User: A lone tryptophan sits on a strand at the site of interest on my target, a DUF3247 family protein from Gammaproteobacteria. What would make a 79-residue minibinder suit this surface?

Target: MSRIAPRIHTDPAQIARLEALLPQLDGETQVELILHDGRRLLGTVAVRPTVQQYRNVAGDEGSNGQLRVDDYDTPVQQHHVWLDEIASIRRLPPRV

Starting binder: SEEEELERIFELFAVSGGNPARYREFAREIERHPELRRELLRELRPLVAEYSRTGDSGHFRREFERIIAKYRRRLEALR

Model: All structures and binding effects here are computed, and only experiments could confirm them. Edited positions always belong to the binder, and the residues they contact belong to the target.

User: The starting binder has no reliable docked position, so its contacts are unknown. What does V15→Q/S16→V/S52→A, in helices 1 and 3, do to binding?

Model: It greatly enhances predicted binding and becomes the running best. The backbone of Q15 hydrogen-bonds to target Q66, while V16 grazes Q66, H80 and W82. A52 rests against target P6, and its backbone bonds to R7. Both helices may gain a foothold, though the edits' shares cannot be separated.

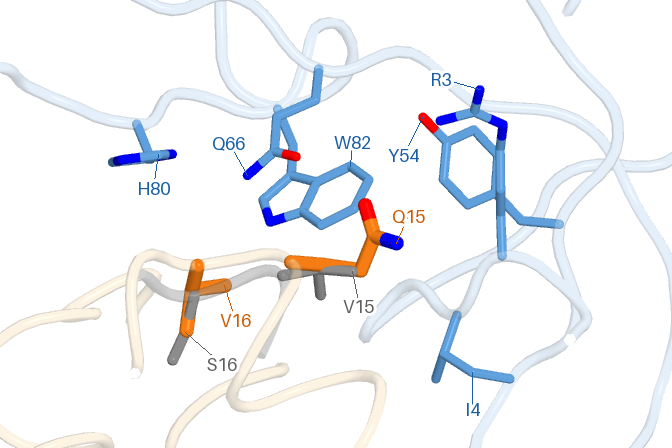
V15→Q/S16→V near target Q66, H80 and W82, with old side chains gray, new ones orange and target residues blue. Throughout, dashed lines are the polar contacts of just the one model drawn; the description keeps to bonds found in a majority of the models.

User: Is binding worse or better with E11→Q/R22→K? E11 in helix 1 lies against target M1 and I4, and R22 in helix 2 has no lasting contact.

Model: Better, in the prediction, and both edits carry forward. Q11 keeps only the I4 contact, and K22 stays off the target. A neutral amide may suit that hydrophobic neighbour better than a charge does.

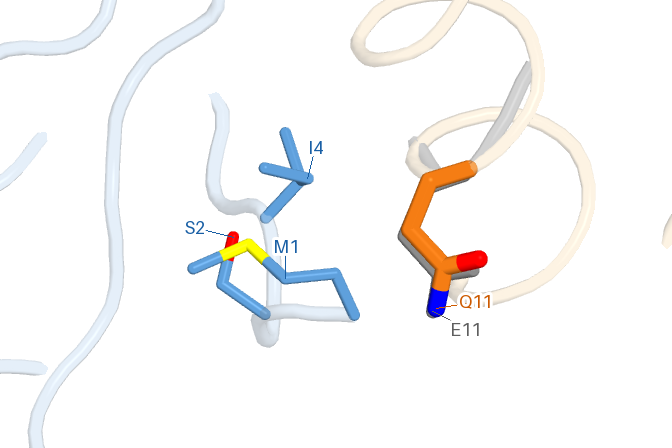
E11→Q beside target M1, S2 and I4.

User: I9 touches target V57, Q15 bonds through its backbone to Q66, and the binder's loop residue H33 has no steady partner. Is complex formation favoured or disfavoured by I9→R/Q15→E/H33→N?

Model: Strongly disfavoured in the model, so the running best stands. No dependable complex emerges. Putting a charge against the target's valine could be costly, as could turning Q15 into an acid.

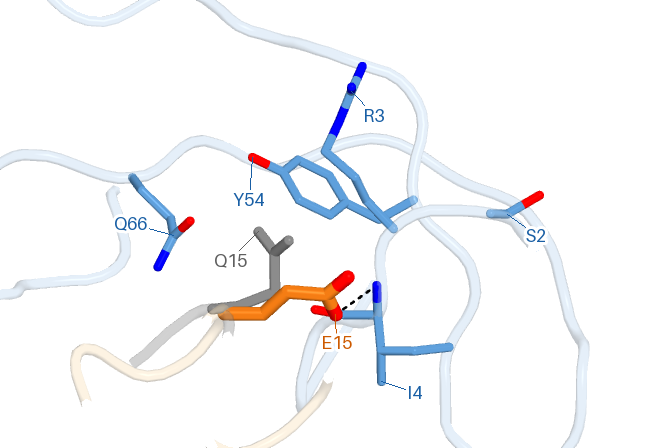
Q15→E with target R3, I4 and Q66.

User: What does R8→D/L12→Q/V16→I do to binding? Along helix 1, R8 lies against target I4, V57 and G59 and bonds to the backbones of V57 and A58. L12 covers I4 and A5, and V16 grazes Q66, H80 and W82.

Model: It severely impairs predicted binding and is dropped. The binder no longer docks reliably. Aspartate lacks arginine's reach and hydrogen-bond donors, and glutamine makes a hydrophobic contact polar, so either could be responsible.

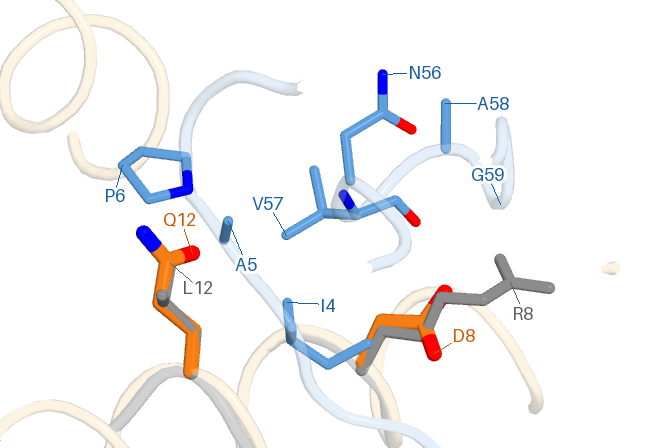
R8→D/L12→Q laid onto the earlier design's pose, near target I4, A5, V57 and G59.

User: Neither E31 in helix 2 nor I68 in helix 4 steadily touches the target. Is binding worse or better with E31→Q/I68→V?

Model: Better, as computed, making this mutant the running best. The new residues also stay off the target, so the contacts do not explain the gain.

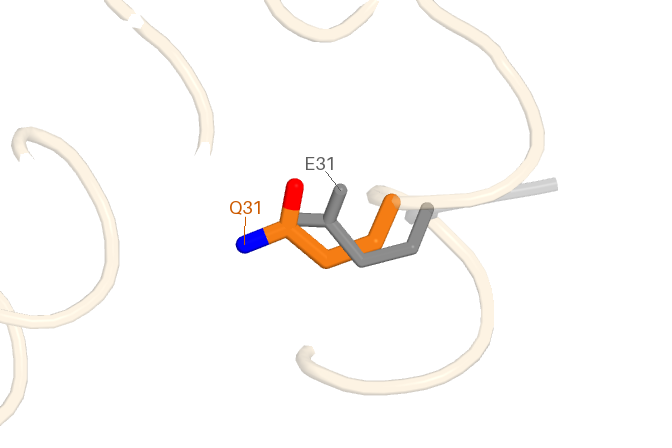
E31→Q, with no target residue close enough to draw.

User: Q15 now packs against target R3 and I4, bonds to the I4 backbone, and uses its own backbone to bond to Q66 and H80. In helix 3, V48 touches V57, while A52 touches P6 and bonds to R7. Does Q15→S/V48→L/A52→S favour or disfavour the complex?

Model: It disfavours the modelled complex and is not kept. Both serines retain the bonds made by the binder's backbone, and L48 still meets V57, but contact with R3, I4 and P6 disappears at these positions. Serine is probably too short at 15 and too polar at 52.

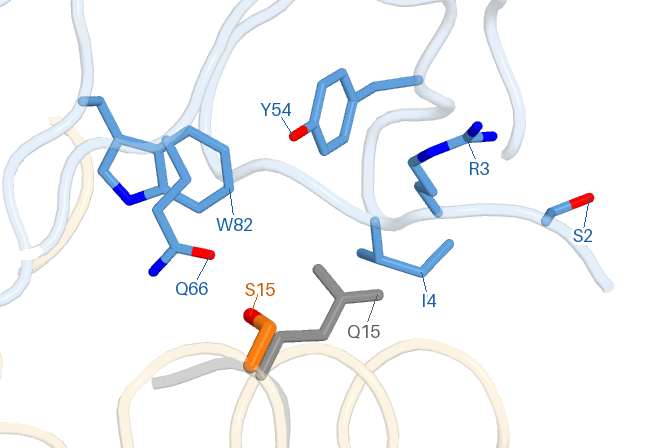
Q15→S with target R3, I4 and Q66.

User: What happens to binding with V16→Q/V48→I? V16 lightly touches target Q66, H80 and W82, and V48 sits against V57.

Model: Predicted binding falls far below the running best. Q16 brushes Q66 and W82, and I48 keeps V57, but the binder's unedited Q15 loses its backbone bonds to Q66 and H80. The larger side chains may nudge helix 1 out of place.

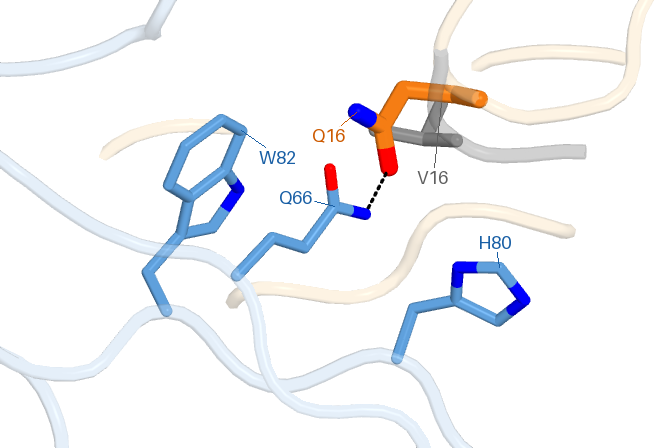
V16→Q beside target Q66, H80 and W82.

User: Is binding worse or better with K22→R/A49→E/A52→E? Of the three, only A52 steadily contacts the target, at P6 and R7.

Model: Far worse, by prediction, so these edits are left behind. The mutant finds no convincing placement. Glutamate may be too large and polar to sit against the target's proline, even with an arginine nearby.

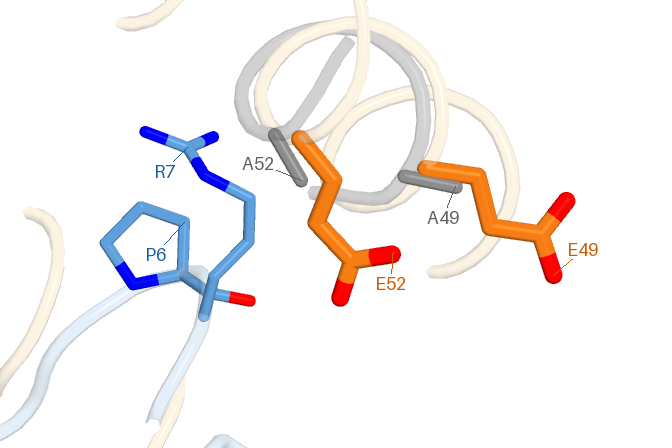
A49→E/A52→E near target P6 and R7.

User: R8 spans target I4 and the stretch from V57 to G59, and L12 covers I4 and A5. Is complex formation favoured or disfavoured by R8→N/L12→V?

Model: Heavily disfavoured in the calculation, and the running best holds. Docking becomes uncertain. Both replacements are shorter, which suggests that this face of helix 1 needs reach as well as suitable polarity.

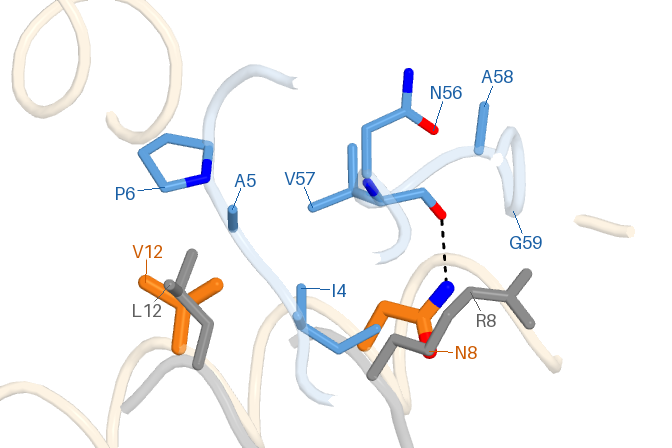
R8→N/L12→V with target I4, A5, V57 and G59.

User: E5 skims target V57, I9 packs against it, and Y51 in helix 3 rests on P6 while hydrogen-bonding to W82. How does E5→I/I9→M/Y51→V affect binding?

Model: It sharply impairs expected binding and is discarded. No trustworthy arrangement remains. Valine has neither tyrosine's ring to cover the proline nor its hydroxyl to meet the tryptophan, a plausible cause, although the other edits may contribute.

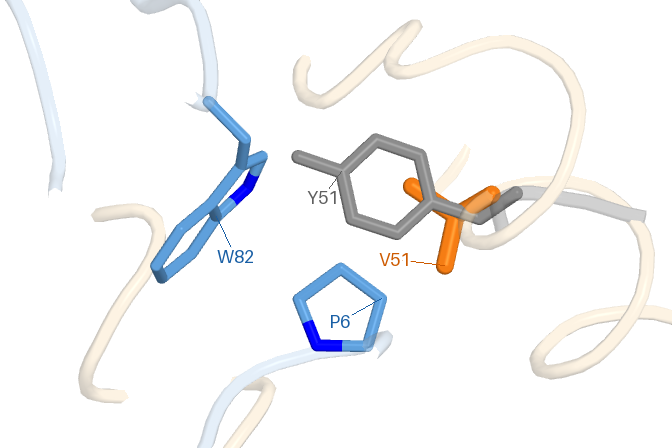
Y51→V beside target P6 and W82.

User: Is binding worse or better with E5→Y/Q15→Y? E5 only skims target V57, whereas Q15 engages R3, I4, Q66 and H80.

Model: Much worse in the model, so neither edit stays. Y5 packs against target V57 and A58. Y15 lies against Q66, H80 and W82 and bonds to H80 and V81, but abandons R3 and I4. Binder R8 loses G59, L12 loses I4, and a backbone bond to target R39 passes from binder T54 to G55. The new aromatic contacts apparently cannot make up for a looser hold around I4.

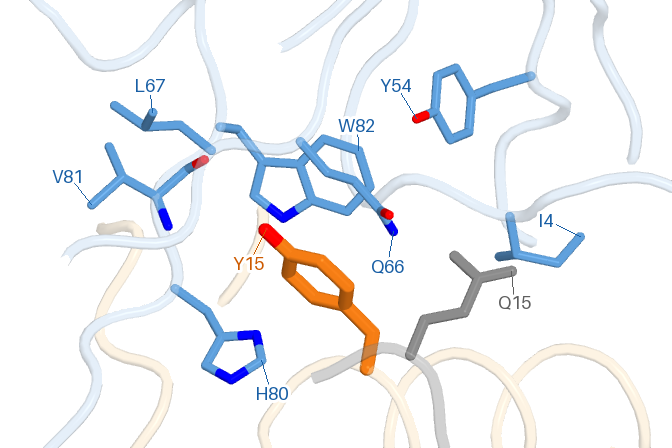
Q15→Y among target I4, Q66, H80, V81 and W82.

User: G17 in helix 1 just reaches target H80, while N19 in a loop and L78 in helix 4 have no stable contacts. Does G17→T/N19→D/L78→A favour or disfavour the complex?

Model: It favours the predicted complex and becomes the running best. None of the new residues steadily touches the target. However, the backbone of binder Q15 switches from Q66 and H80 to R68, V16 settles against H80, and the G55 backbone bonds to R39. The benefit may be indirect, through a shift in how the binder sits.

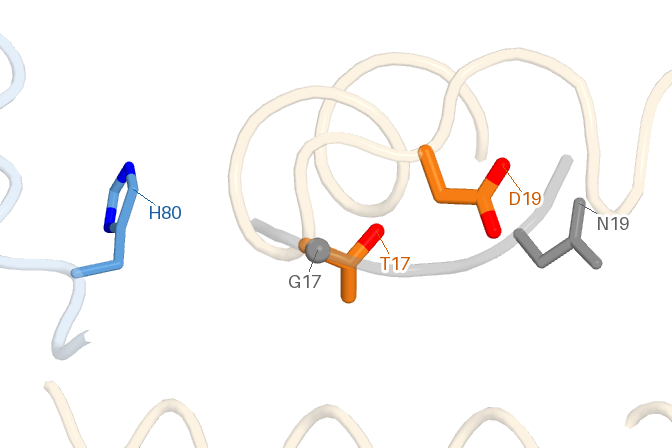
G17→T/N19→D near target H80.

User: What does Q11→L/D56→W do to binding? Q11 now bonds to the backbone of target S2 as well as touching I4, and the binder's loop residue D56 grazes R39.

Model: It impairs computed binding and is not carried forward. L11 keeps I4, but its side chain cannot hydrogen-bond to S2. W56 gains a backbone bond to R39 while binder G55 loses one. That looks like an even trade, leaving the missing S2 bond as a likely cost.

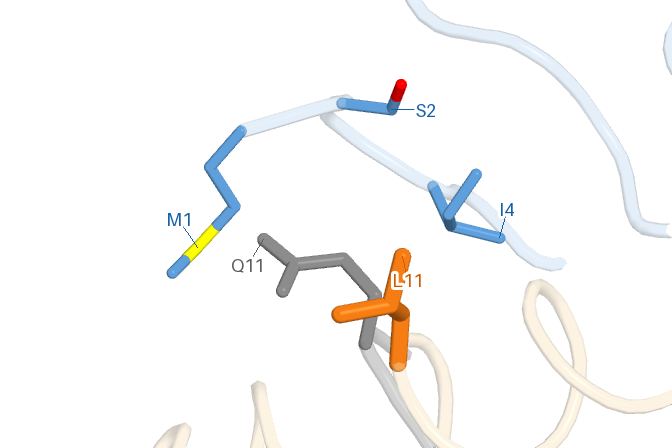
Q11→L beside target M1, S2 and I4.

User: L12 packs against target I4 and A5, A52 meets P6 and R7, and D56 grazes R39. Is binding worse or better with L12→I/A52→E/D56→E?

Model: Predicted to be far worse than the running best. The mutant has no settled binding mode. Isoleucine's branching may fit poorly, but A52→E also appeared in an earlier mutant that docked unreliably, so position 12 cannot be singled out.

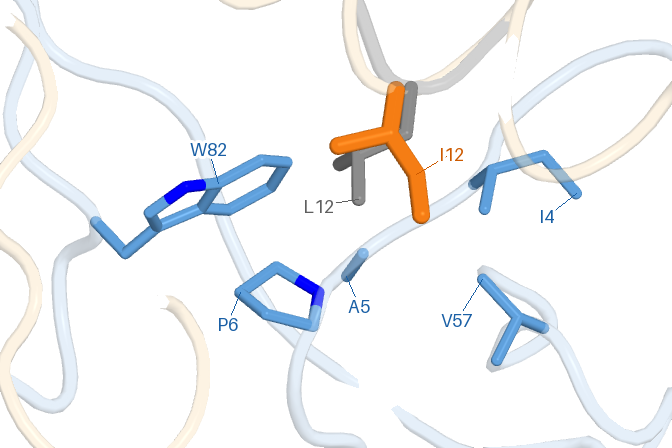
L12→I laid onto the earlier design's pose, near target I4, A5 and P6.

User: Is complex formation favoured or disfavoured by L12→R/A52→V, at those same contacts with target I4, A5, P6 and R7?

Model: Strongly disfavoured, as modelled, and the running best is unchanged. Again there is no reliable docking. Arginine brings charge into a hydrophobic patch, and valine may crowd the close approach that alanine allows.

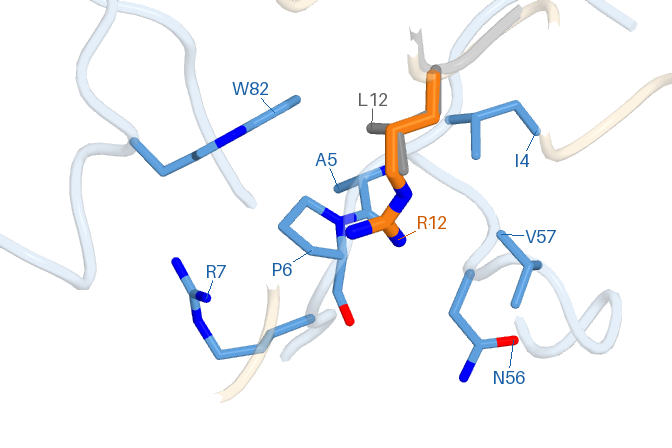
L12→R laid onto the earlier design's pose, near target I4, A5, P6 and V57.

User: E5 skims target V57, and the binder's loop residue G55 bonds through its backbone to R39. What is the effect of E5→Q/G55→P on binding?

Model: It impairs predicted binding and is set aside. Q5 still skims V57, and P55 keeps the R39 bond while adding contact with target E85. These contacts do not account for the decline, though proline might strain a loop that glycine leaves flexible.

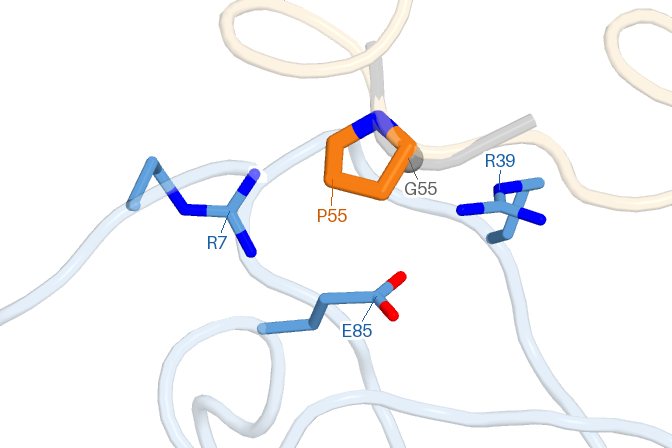
G55→P with target R7, R39 and E85.

User: Which design comes out best overall?

Model: The one carrying E11→Q/V15→Q/S16→V/G17→T/N19→D/R22→K/E31→Q/S52→A/I68→V/L78→A. Its predicted binding is far better than the starting binder's, and its interface is confidently modelled.

Final binder: SEEEELERIFQLFAQVTGDPAKYREFAREIQRHPELRRELLRELRPLVAEYARTGDSGHFRREFERIVAKYRRRLEAAR

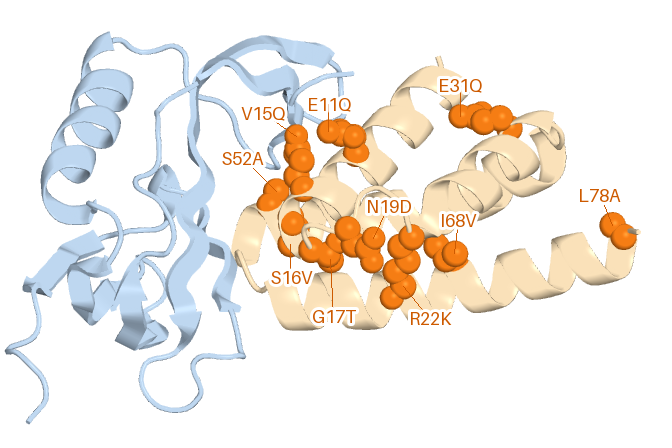
The whole final complex, with the target pale blue, the binder pale orange and side chains that differ from the start as orange spheres.

User: What does this target want from a binder?

Model: The predictions favour two helices holding the target's segment from S2 to R7 and the nearby V57. Every mutant combines edits, so preferences at single positions are inferences.

On helix 1, they favour a long arginine at 8 to reach I4, V57 and G59, and leucine at 12 against I4 and A5. Glutamines at 11 and 15 both pack and hydrogen-bond, meeting the target backbone at S2 and I4. Valine at 16 touches H80, and the backbones of 15 and 16 bond to R68.

Hydrophobic I9 and V48 on the binder share target V57. On helix 3, tyrosine at 51 links P6 and W82, and a small alanine at 52 fits against P6 and R7. Glycine at 55 offers its backbone to R39.

The predictions argue against shortening 8, putting charge at 9, 12 or 15, or adding bulk at 15, 16 or 52. They favour preserving the close fit and backbone hydrogen bonds around target I4 over adding contacts with larger side chains.